Q: A glutamate on a helix sits amid the site this antibody Fv faces on a bacterial CopG family transcriptional regulator.

The target is: MGKLDTPLPANYLSAIQQLVDKRNAQAMQEQKRFFARDLHEEALAELIQRAEAGEPIIFMATPASRASRRTLWVDEKLKAGVDHLAMLHGVTRSAVVWTALHGYLERRDALRGAIAA

The starting Fv is: VH: EVQLVESGGGLVQPGGSLRLSCAASGFQFNFYLMNWVRQAPGKGLEWVGEIRSEFSNYTTHYAESVKGRFTISRDDSKNSLYLQMNSLKTEDTAVYYCARLKIPLSQVKYRKELEKPWGQGTTVTVSS VL: DIVMTQTPLSLSVTPGQPASISCKSSQSLLHRNGVTYLNWVLQKPGQSPQRLIYEASKRASGVPDRFSGSGSGTDFTLKISRVEAEDVGVYYCMQTLGLPTFGQGTKLEIK

Modelled complex:
Amino acid sequence: MGKLDTPLPANYLSAIQQLVDKRNAQAMQEQKRFFARDLHEEALAELIQRAEAGEPIIFMATPASRASRRTLWVDEKLKAGVDHLAMLHGVTRSAVVWTALHGYLERRDALRGAIAA
Amino acid sequence: EVQLVESGGGLVQPGGSLRLSCAASGFQFNFYLMNWVRQAPGKGLEWVGEIRSEFSNYTTHYAESVKGRFTISRDDSKNSLYLQMNSLKTEDTAVYYCARLKIPLSQVKYRKELEKPWGQGTTVTVSS
Amino acid sequence: DIVMTQTPLSLSVTPGQPASISCKSSQSLLHRNGVTYLNWVLQKPGQSPQRLIYEASKRASGVPDRFSGSGSGTDFTLKISRVEAEDVGVYYCMQTLGLPTFGQGTKLEIK
């Protein structure tokens, strides 16, 4: 497992949980339960895949907010991908993680009515 | 310095098989989507296929002309890209290049190193 | 697949004269991220291909400023303001918005 840290506002935590709950409510009988860690890994993989395809990524500054920092435990390969993007683009690992999570939630319209603090 | 070096070309009969290799150096190979491109004698460039990185689960895509006959693989521990060619036809006669065709993000610090996307090629001749 | 169509397929140019090559794509190469995924590639005689232009108009490192790319959407042009003997070769447009595809190539010769 690889360790990553990011500030994560309460409304983002709530949006993540709602998507996790939605995924589990829609799961077929024999499918494994979906956890928040799986969502984090999907978000990181999505960003890495977009970068691989040559898409420009506009990296967001991490929130200047008073949001609690969260530790995300992810597959070692995904941590290596985050480290690579951070090095390649001259941004912090936290900015990479934040950009991935924000983009994932925005593309799924999970931030409707939610405003970053 | 970024280098891509193809090898494994040769003469093969129709219906035969051949495996091409591409040795990469000078960049972190495992993070990059890789391509094979070919050029038949006197003809233009033709994209053959791609293999994505481990972050895209090594997904492959192929030109219709080679689908089902060619298989792209990679070994990230050896910085190597491979093209397995089966059921070869005379129209597969070409110089084969490995290449990075997609340039990552406009904010990339090491753009000069990423702008050298082609190997020197290896020649495959399919004839009786 | 995105079809790339080049015109002309060959050019014969007196040294010092300008040259212009057209490329048309079957669909827009402009992504909603603001990037146009159009490239120009030159293959000199006996050499591997090399990228001249990326993002429709940006010159690759070491490419002389007599080469310029322009265009948007589906219509693109490569211009050489003054052709030199070393510019001989085949020029391809290539898109990287989807699975890569090439134009047929334009052979540039010195007259």
């Amino acid at each position: 497992m690889g360790k990553l840290d990011t500030p994560l506002p309460a409304n983002y935590l709530s949006a993540i949980q709602q998507l996790v709950d939605k995924r589990n409510a829609q799961a077929m009988q024999e499918q494994k339960r979906f956890f928040a860690r799986d969502l984090h890994e999907e978000a990181l993989a999505e960003l890495i895949q977009r970068a691989e395809a040559g898409e420009p990524i506009i990296f967001m500054a991490t929130p200047a907010s008073r949001a609690s920092r969260r530790t995300l435990w992810v597959d070692e390969k995904l941590k290596a991908g985050v480290d690579h993007l951070a090095m390649l683009h001259g941004v912090t690992r936290s900015a990479v993680v934040w950009t991935a999570l924000h983009g994932y939630l925005e593309r799924r319209d999970a931030l409707r009515g939610a405003i970053a603090a | 310095e970024v280098q891509l070096v193809e090898s494994g070309g040769g003469l093969v009969q129709p219906g035969g098989s051949l495996r091409l290799s591409c040795a990469a150096s000078g960049f972190q190979f495992n993070f990059y989507l890789m391509n094979w491109v070919r050029q038949a004698p006197g003809k233009g460039l033709e994209w053959v296929g791609e293999i994505r990185s481990e972050f895209s689960n090594y997904t492959t895509h192929y030109a219709e002309s080679v689908k089902g006959r060619f298989t792209i693989s990679r070994d990230d521990s050896k910085n190597s890209l491979y093209l397995q060619m089966n059921s070869l036809k005379t129209e597969d006669t070409a110089v084969y290049y490995c290449a990075r065709l997609k340039i990552p993000l406009s904010q990339v610090k090491y753009r000069k190193e990423l702008e050298k996307p082609w190997g020197q090629g290896t020649t495959v001749t399919v004839s009786s | 697949d995105i079809v790339m169509t080049q015109t002309p397929l060959s050019l014969s140019v007196t040294p010092g004269q300008p040259a212009s090559i057209s490329c048309k794509s079957s669909q827009s190469l402009l992504h909603r991220n603001g990037v146009t995924y159009l490239n120009w590639v030159l293959q000199k005689p006996g050499q591997s291909p090399q990228r001249l232009i990326y993002e429709a108009s940006k010159r690759a490192s070491g490419v002389p400023d007599r080469f310029s790319g322009s265009g948007s959407g589906t219509d693109f042009t490569l211009k050489i303001s003054r052709v030199e003997a070393e510019d001989v070769g085949v020029y391809y447009c290539m898109q990287t918005l989807g699975l890569p595809t090439f134009g047929q190539g334009t052979k540039l010769e010195i007259k």

How should I read the comparisons?

A: Structures and binding effects alike are computed, not measured. Each mutant is compared with the template, the best design so far. Numbering is sequential along each chain; antibody residues carry VH or VL, and all others are the target's.

Q: VH Gln28 rests on His84 and VL Val35 on Pro56, while VH Leu105 grazes the Pro56 loop and VH Tyr110 grazes Leu88. If we change VH Gln28 to Pro, VH Leu105 to Tyr, VH Tyr110 to Val and VL Val35 to Glu, do we lose affinity?

A: Yes, predicted affinity falls. VH Pro28 and VL Glu35 keep the old partners and VH Tyr105 meets Pro56, but VH Val110 has no lasting contact. A charge against nonpolar Pro56 may hurt, though no replacement is isolated.

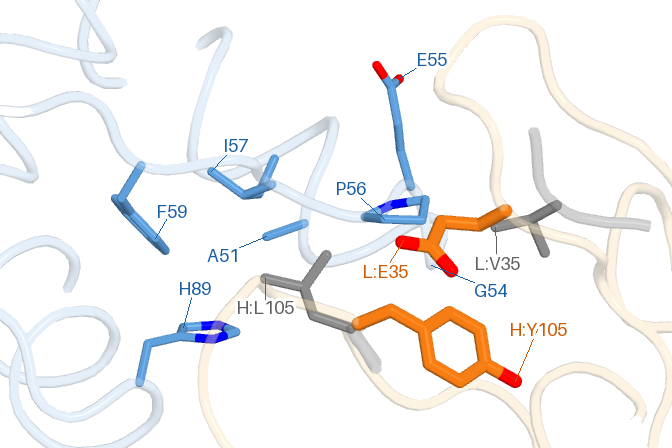
VH Leu105 to Tyr and VL Val35 to Glu, with old side chains gray, new ones orange, and target residues including Pro56 blue. Each close-up shows one of several predicted models, with close polar atoms joined by dashes; the text follows the consensus of the predictions, so the two can differ.

Q: VH Phe31 lies against Ala80, Gly81 and His84; VH Arg52 brushes Glu52, and VH Ile103 brushes Gly54. Does combining VH Phe31 to Ile, VH Arg52 to Ser, VH Ile103 to Gln and VH Leu105 to Ile tend to improve or spoil binding?

A: It is predicted to spoil it badly, leaving no reliable pose. Losing a flat ring against the helix may contribute.

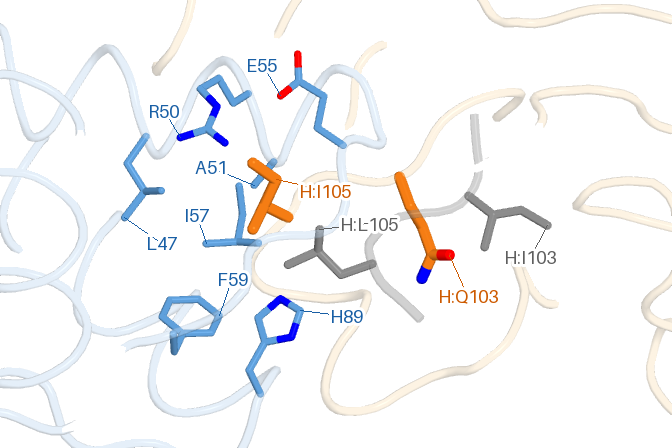
VH Leu105 to Ile and VH Ile103 to Gln, overlaid on the template's pose near Ala51, Glu55 and Ile57.

Q: VH Ser56 hydrogen-bonds to Glu52. Should VH Ser56 to Thr, with VH Phe31 to Tyr, VH Ile103 to Arg and VH Leu105 to Ile, keep, gain or lose binding?

A: It is expected to lose a great deal. The Fv cannot be placed confidently, so no contacts show which replacement is responsible.

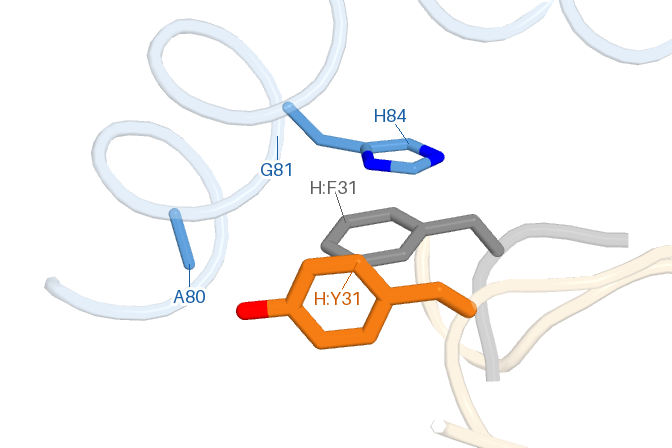
VH Phe31 to Tyr beside Ala80, Gly81 and His84.

Q: VH Pro104 only skims Ala51 and Gly54. Does VH Pro104 to Arg leave binding intact?

A: Yes, predicted binding is essentially untouched. The arginine leans on Ala51 and hydrogen-bonds to His84, and backbone bonds appear from VH Leu33 to Glu52 and VH Leu105 to Ile57. Losing proline's rigidity may offset these. The template stays.

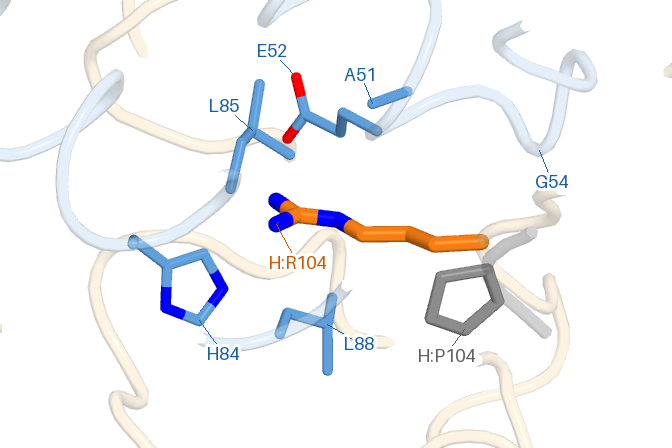
VH Pro104 to Arg near Ala51 and His84.

Q: VH Leu33 sits against Glu52 and VH Val108 against Leu88. If we change VH Leu33 to His, VH Leu105 to Met, VH Val108 to Tyr and VL Val35 to Lys, do we lose affinity?

A: Yes, modelled affinity falls steeply, and no dependable pose remains. Making several aliphatic contact residues more polar at once may be too disruptive.

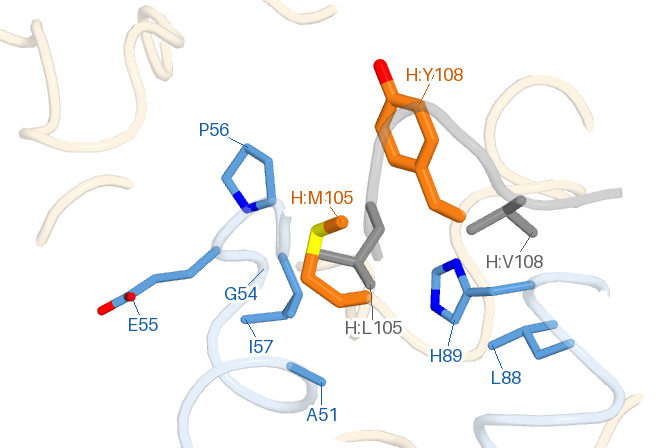
VH Leu105 to Met and VH Val108 to Tyr, overlaid on the template's pose near Pro56 and Leu88.

Q: Does VH Ser56 to Tyr alone, replacing a hydrogen-bond partner of Glu52, improve or spoil binding?

A: It spoils predicted binding severely, with no trustworthy pose. The ring probably carries the hydroxyl too far out to replace serine's.

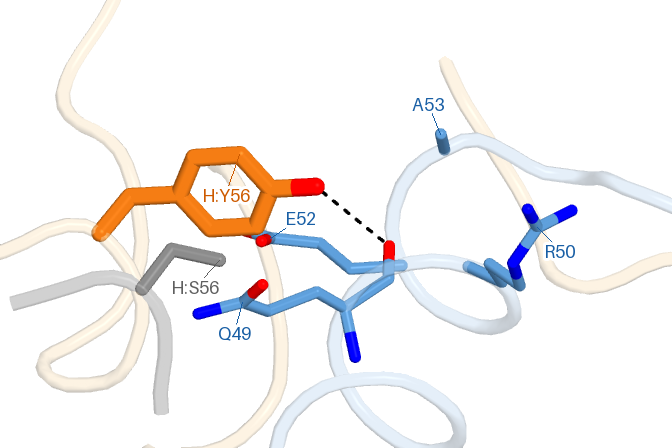
VH Ser56 to Tyr near Gln49 and Glu52.

Q: At that same Glu52 contact, is VH Ser56 to His expected to keep, gain or lose binding?

A: A large loss is expected, again without a settled pose. Histidine can hydrogen-bond too, so size and geometry seem the likelier problem.

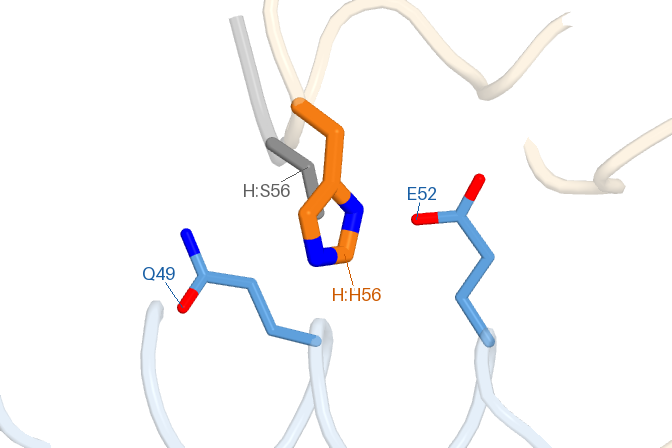
VH Ser56 to His beside Gln49 and Glu52.

Q: VH Tyr110 just reaches Leu88. Does VH Tyr110 to Ile leave binding intact?

A: Yes, and it improves predicted binding, so this becomes the template. Isoleucine also just reaches Leu88, but VH Leu105 gains a backbone-to-backbone hydrogen bond with Ile57. The benefit may be indirect, through how CDR-H3 settles.

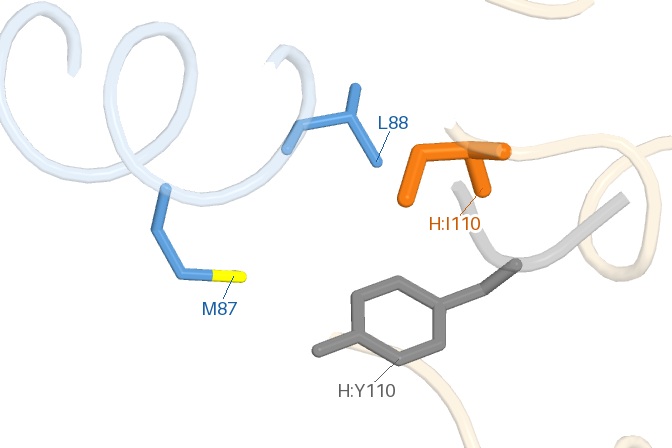
VH Tyr110 to Ile near Met87 and Leu88.

Q: VH Leu105 now also lies on Pro56, and VH Lys109 on His89; VL His31 and VL Asn33 skim Glu55. If we change VH Leu105 to Phe, VH Lys109 to Met, VL His31 to Lys and VL Asn33 to His, do we lose affinity?

A: Yes, computed affinity falls. VH Phe105 and VL His33 touch Pro56, but the phenylalanine's backbone bonds to His89 instead of Ile57. VH Met109 and VL Lys31 make no stable contact, VH Pro104 loses Ala51, and VH Ser106 loses His89. CDR-H3 probably sits less snugly.

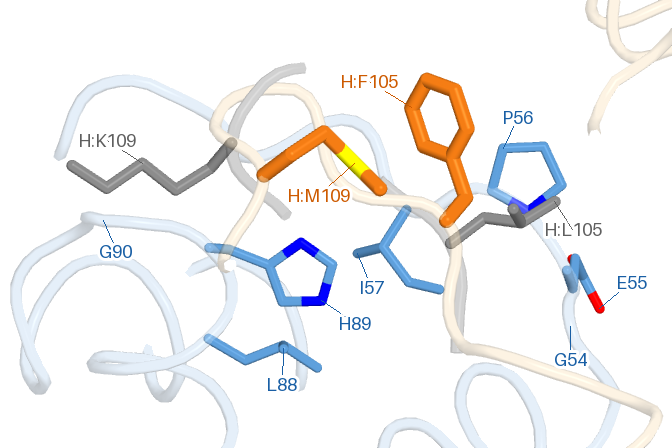
VH Leu105 to Phe and VH Lys109 to Met near Pro56, Ile57 and His89.

Q: VH Phe55 touches Ile48, Lys77, Leu78 and Gly81, and its backbone bonds to Gln49. Does VH Phe55 to Ile tend to improve or spoil binding?

A: It is predicted to improve it greatly, and is carried forward. Isoleucine nestles against Ala45 and Ile48 and keeps the Gln49 bond, while the VH Leu33 backbone gains one to Glu52. A compact, branched side chain may seat the loops better on this helix.

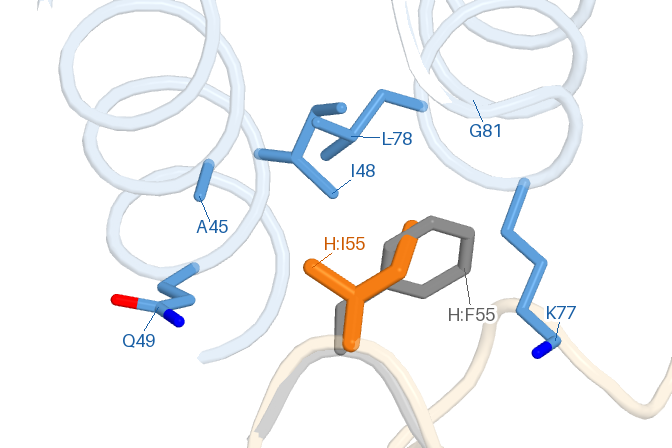
VH Phe55 to Ile among Ala45, Ile48, Gln49 and Lys77.

Q: VH Tyr32 hydrogen-bonds to His84 and VH Ser56 to Glu52, which VH Arg52 grazes; VH Pro104 rests on Ala51 and Leu88. Should VH Tyr32 to Trp, VH Arg52 to Pro, VH Ser56 to Ala and VH Pro104 to Arg together keep, gain or lose binding?

A: They are expected to lose binding. VH Trp32 and VH Pro52 hardly reach the target, and VH Ala56 rests on Gln49. The lost hydroxyl bonds may outweigh the new bond from VH Arg104 to His84.

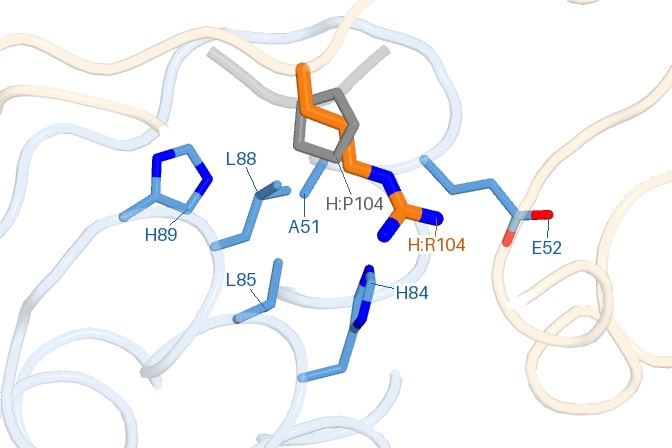
VH Pro104 to Arg near Ala51, His84 and Leu88.

Q: VH Asn30 and VH Ile110 have no consistent contact, VL Asn33 brushes Glu55 and Pro56, and VL Val35 lies on Pro56. Does combining VH Asn30 to Gln, VH Ile110 to Tyr, VL Asn33 to Leu and VL Val35 to Leu leave binding intact?

A: Yes, and predicted binding improves, making this the template. Both leucines cover Pro56, VL Leu33 also reaches Ile58, and the restored VH Tyr110 meets Met87; VH Gln30 stays clear. VH Gln107 takes over from VH Leu105 at Pro56 and Ile57, and VH Pro104 shifts from Leu88 to Gly54. Better nonpolar cover of the loop is plausible, but no single replacement can be credited.

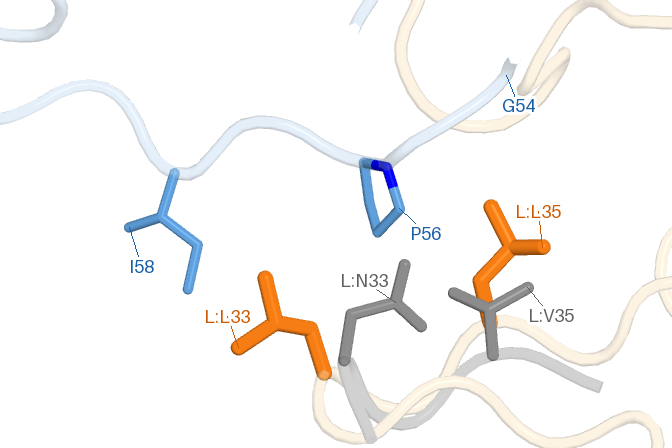
VL Asn33 to Leu and VL Val35 to Leu near Pro56 and Ile58, with the old binder overlaid on the new pose.

Q: VH Ser53 bonds to Glu52 through backbone and side chain. If we change VH Ser53 to Tyr, do we lose affinity?

A: Yes, predicted affinity drops sharply, and no convincing pose emerges. The ring probably crowds the glutamate.

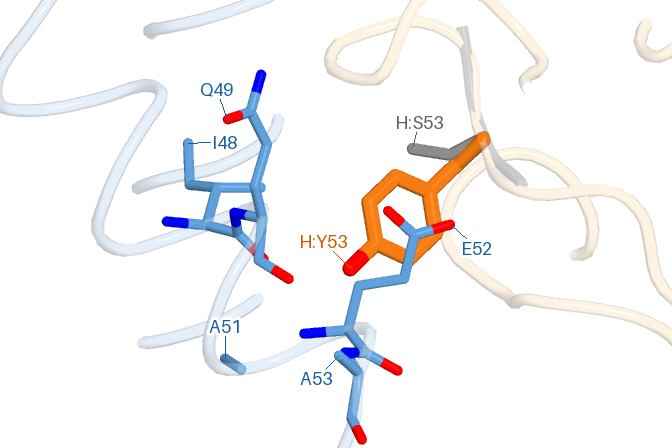
VH Ser53 to Tyr, overlaid on the template's pose near Gln49 and Glu52.

Q: VH Val108 touches Leu88. Does VH Val108 to Tyr alone improve or spoil binding?

A: It seems to do neither in the predictions, so the template stays. Tyrosine reaches Phe59 and Val91 instead, and VH Leu105 takes back Pro56 and Ile57 from VH Gln107, apparently an even trade.

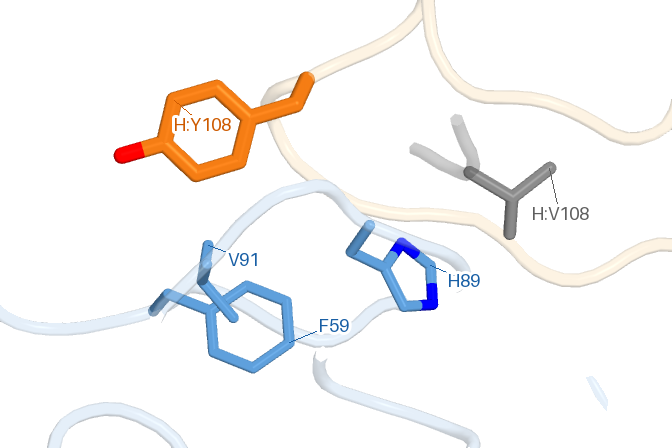
VH Val108 to Tyr near Phe59 and Val91, with the old binder overlaid on the new pose.

Q: VH Arg52 now forms a salt bridge with Glu52 and bonds to the Gln49 backbone. Should VH Arg52 to Thr keep, gain or lose binding?

A: It is expected to keep it, and the template is unchanged. Threonine scarcely contacts Glu52, so perhaps arginine's bonds only repay the cost of shedding water.

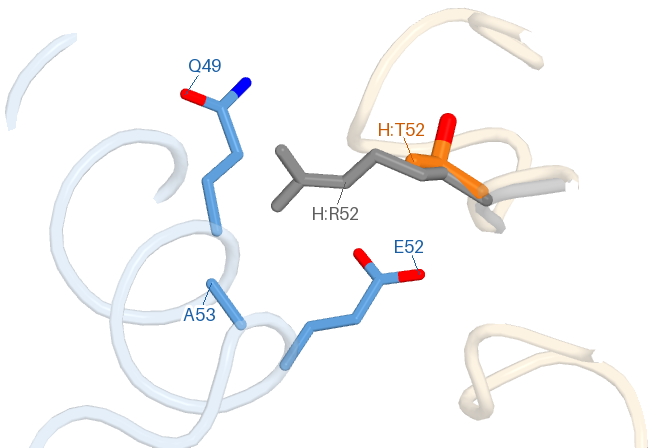
VH Arg52 to Thr near Gln49 and Glu52.

Q: Does VH Ser53 to Arg, replacing a serine bonded to Glu52, leave binding intact?

A: No, it greatly impairs predicted binding, and the pose is uncertain. Despite its complementary charge, arginine, like tyrosine, is probably too big here.

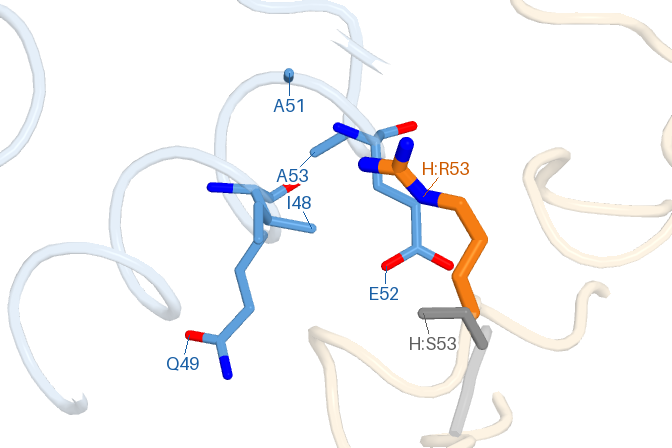
VH Ser53 to Arg, overlaid on the template's pose near Gln49 and Glu52.

Q: Which design is best overall?

A: The one carrying VH Asn30 to Gln, VH Phe55 to Ile, VL Asn33 to Leu and VL Val35 to Leu. It is predicted to bind far better than the start, with a confidently modelled interface.

Its sequence is: VH: EVQLVESGGGLVQPGGSLRLSCAASGFQFQFYLMNWVRQAPGKGLEWVGEIRSEISNYTTHYAESVKGRFTISRDDSKNSLYLQMNSLKTEDTAVYYCARLKIPLSQVKYRKELEKPWGQGTTVTVSS VL: DIVMTQTPLSLSVTPGQPASISCKSSQSLLHRLGLTYLNWVLQKPGQSPQRLIYEASKRASGVPDRFSGSGSGTDFTLKISRVEAEDVGVYYCMQTLGLPTFGQGTKLEIK

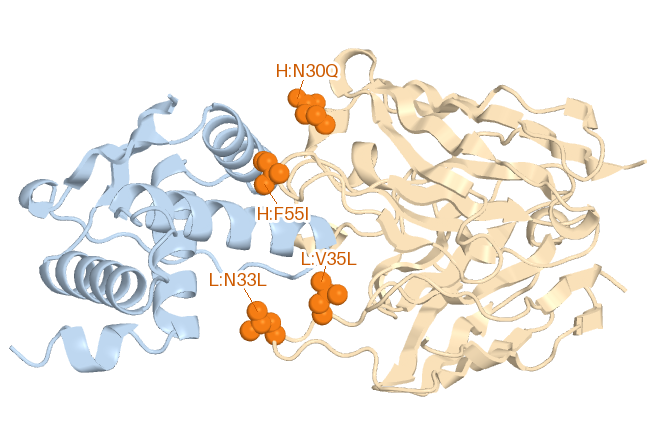
The final complex, target pale blue and binder pale orange, with side chains that differ from the start as orange spheres.

Q: What does this target want from a binder?

A: The predictions favor small hydrogen-bond donors around Glu52, namely VH Ser53 and VH Ser56, and compact, nonpolar VH Ile55 against Ala45 and Ile48. Less directly, from combined replacements, they favor aromatic VH Phe31 and VH Tyr32 at His84, and nonpolar VL Leu33 and VL Leu35 over Pro56. VH positions 52, 104 and 108 each tolerate a quite different side chain, and extra contacts alone promise no gain. Above all, avoid bulky replacements for the serines at Glu52, even ones offering a hydroxyl or a positive charge.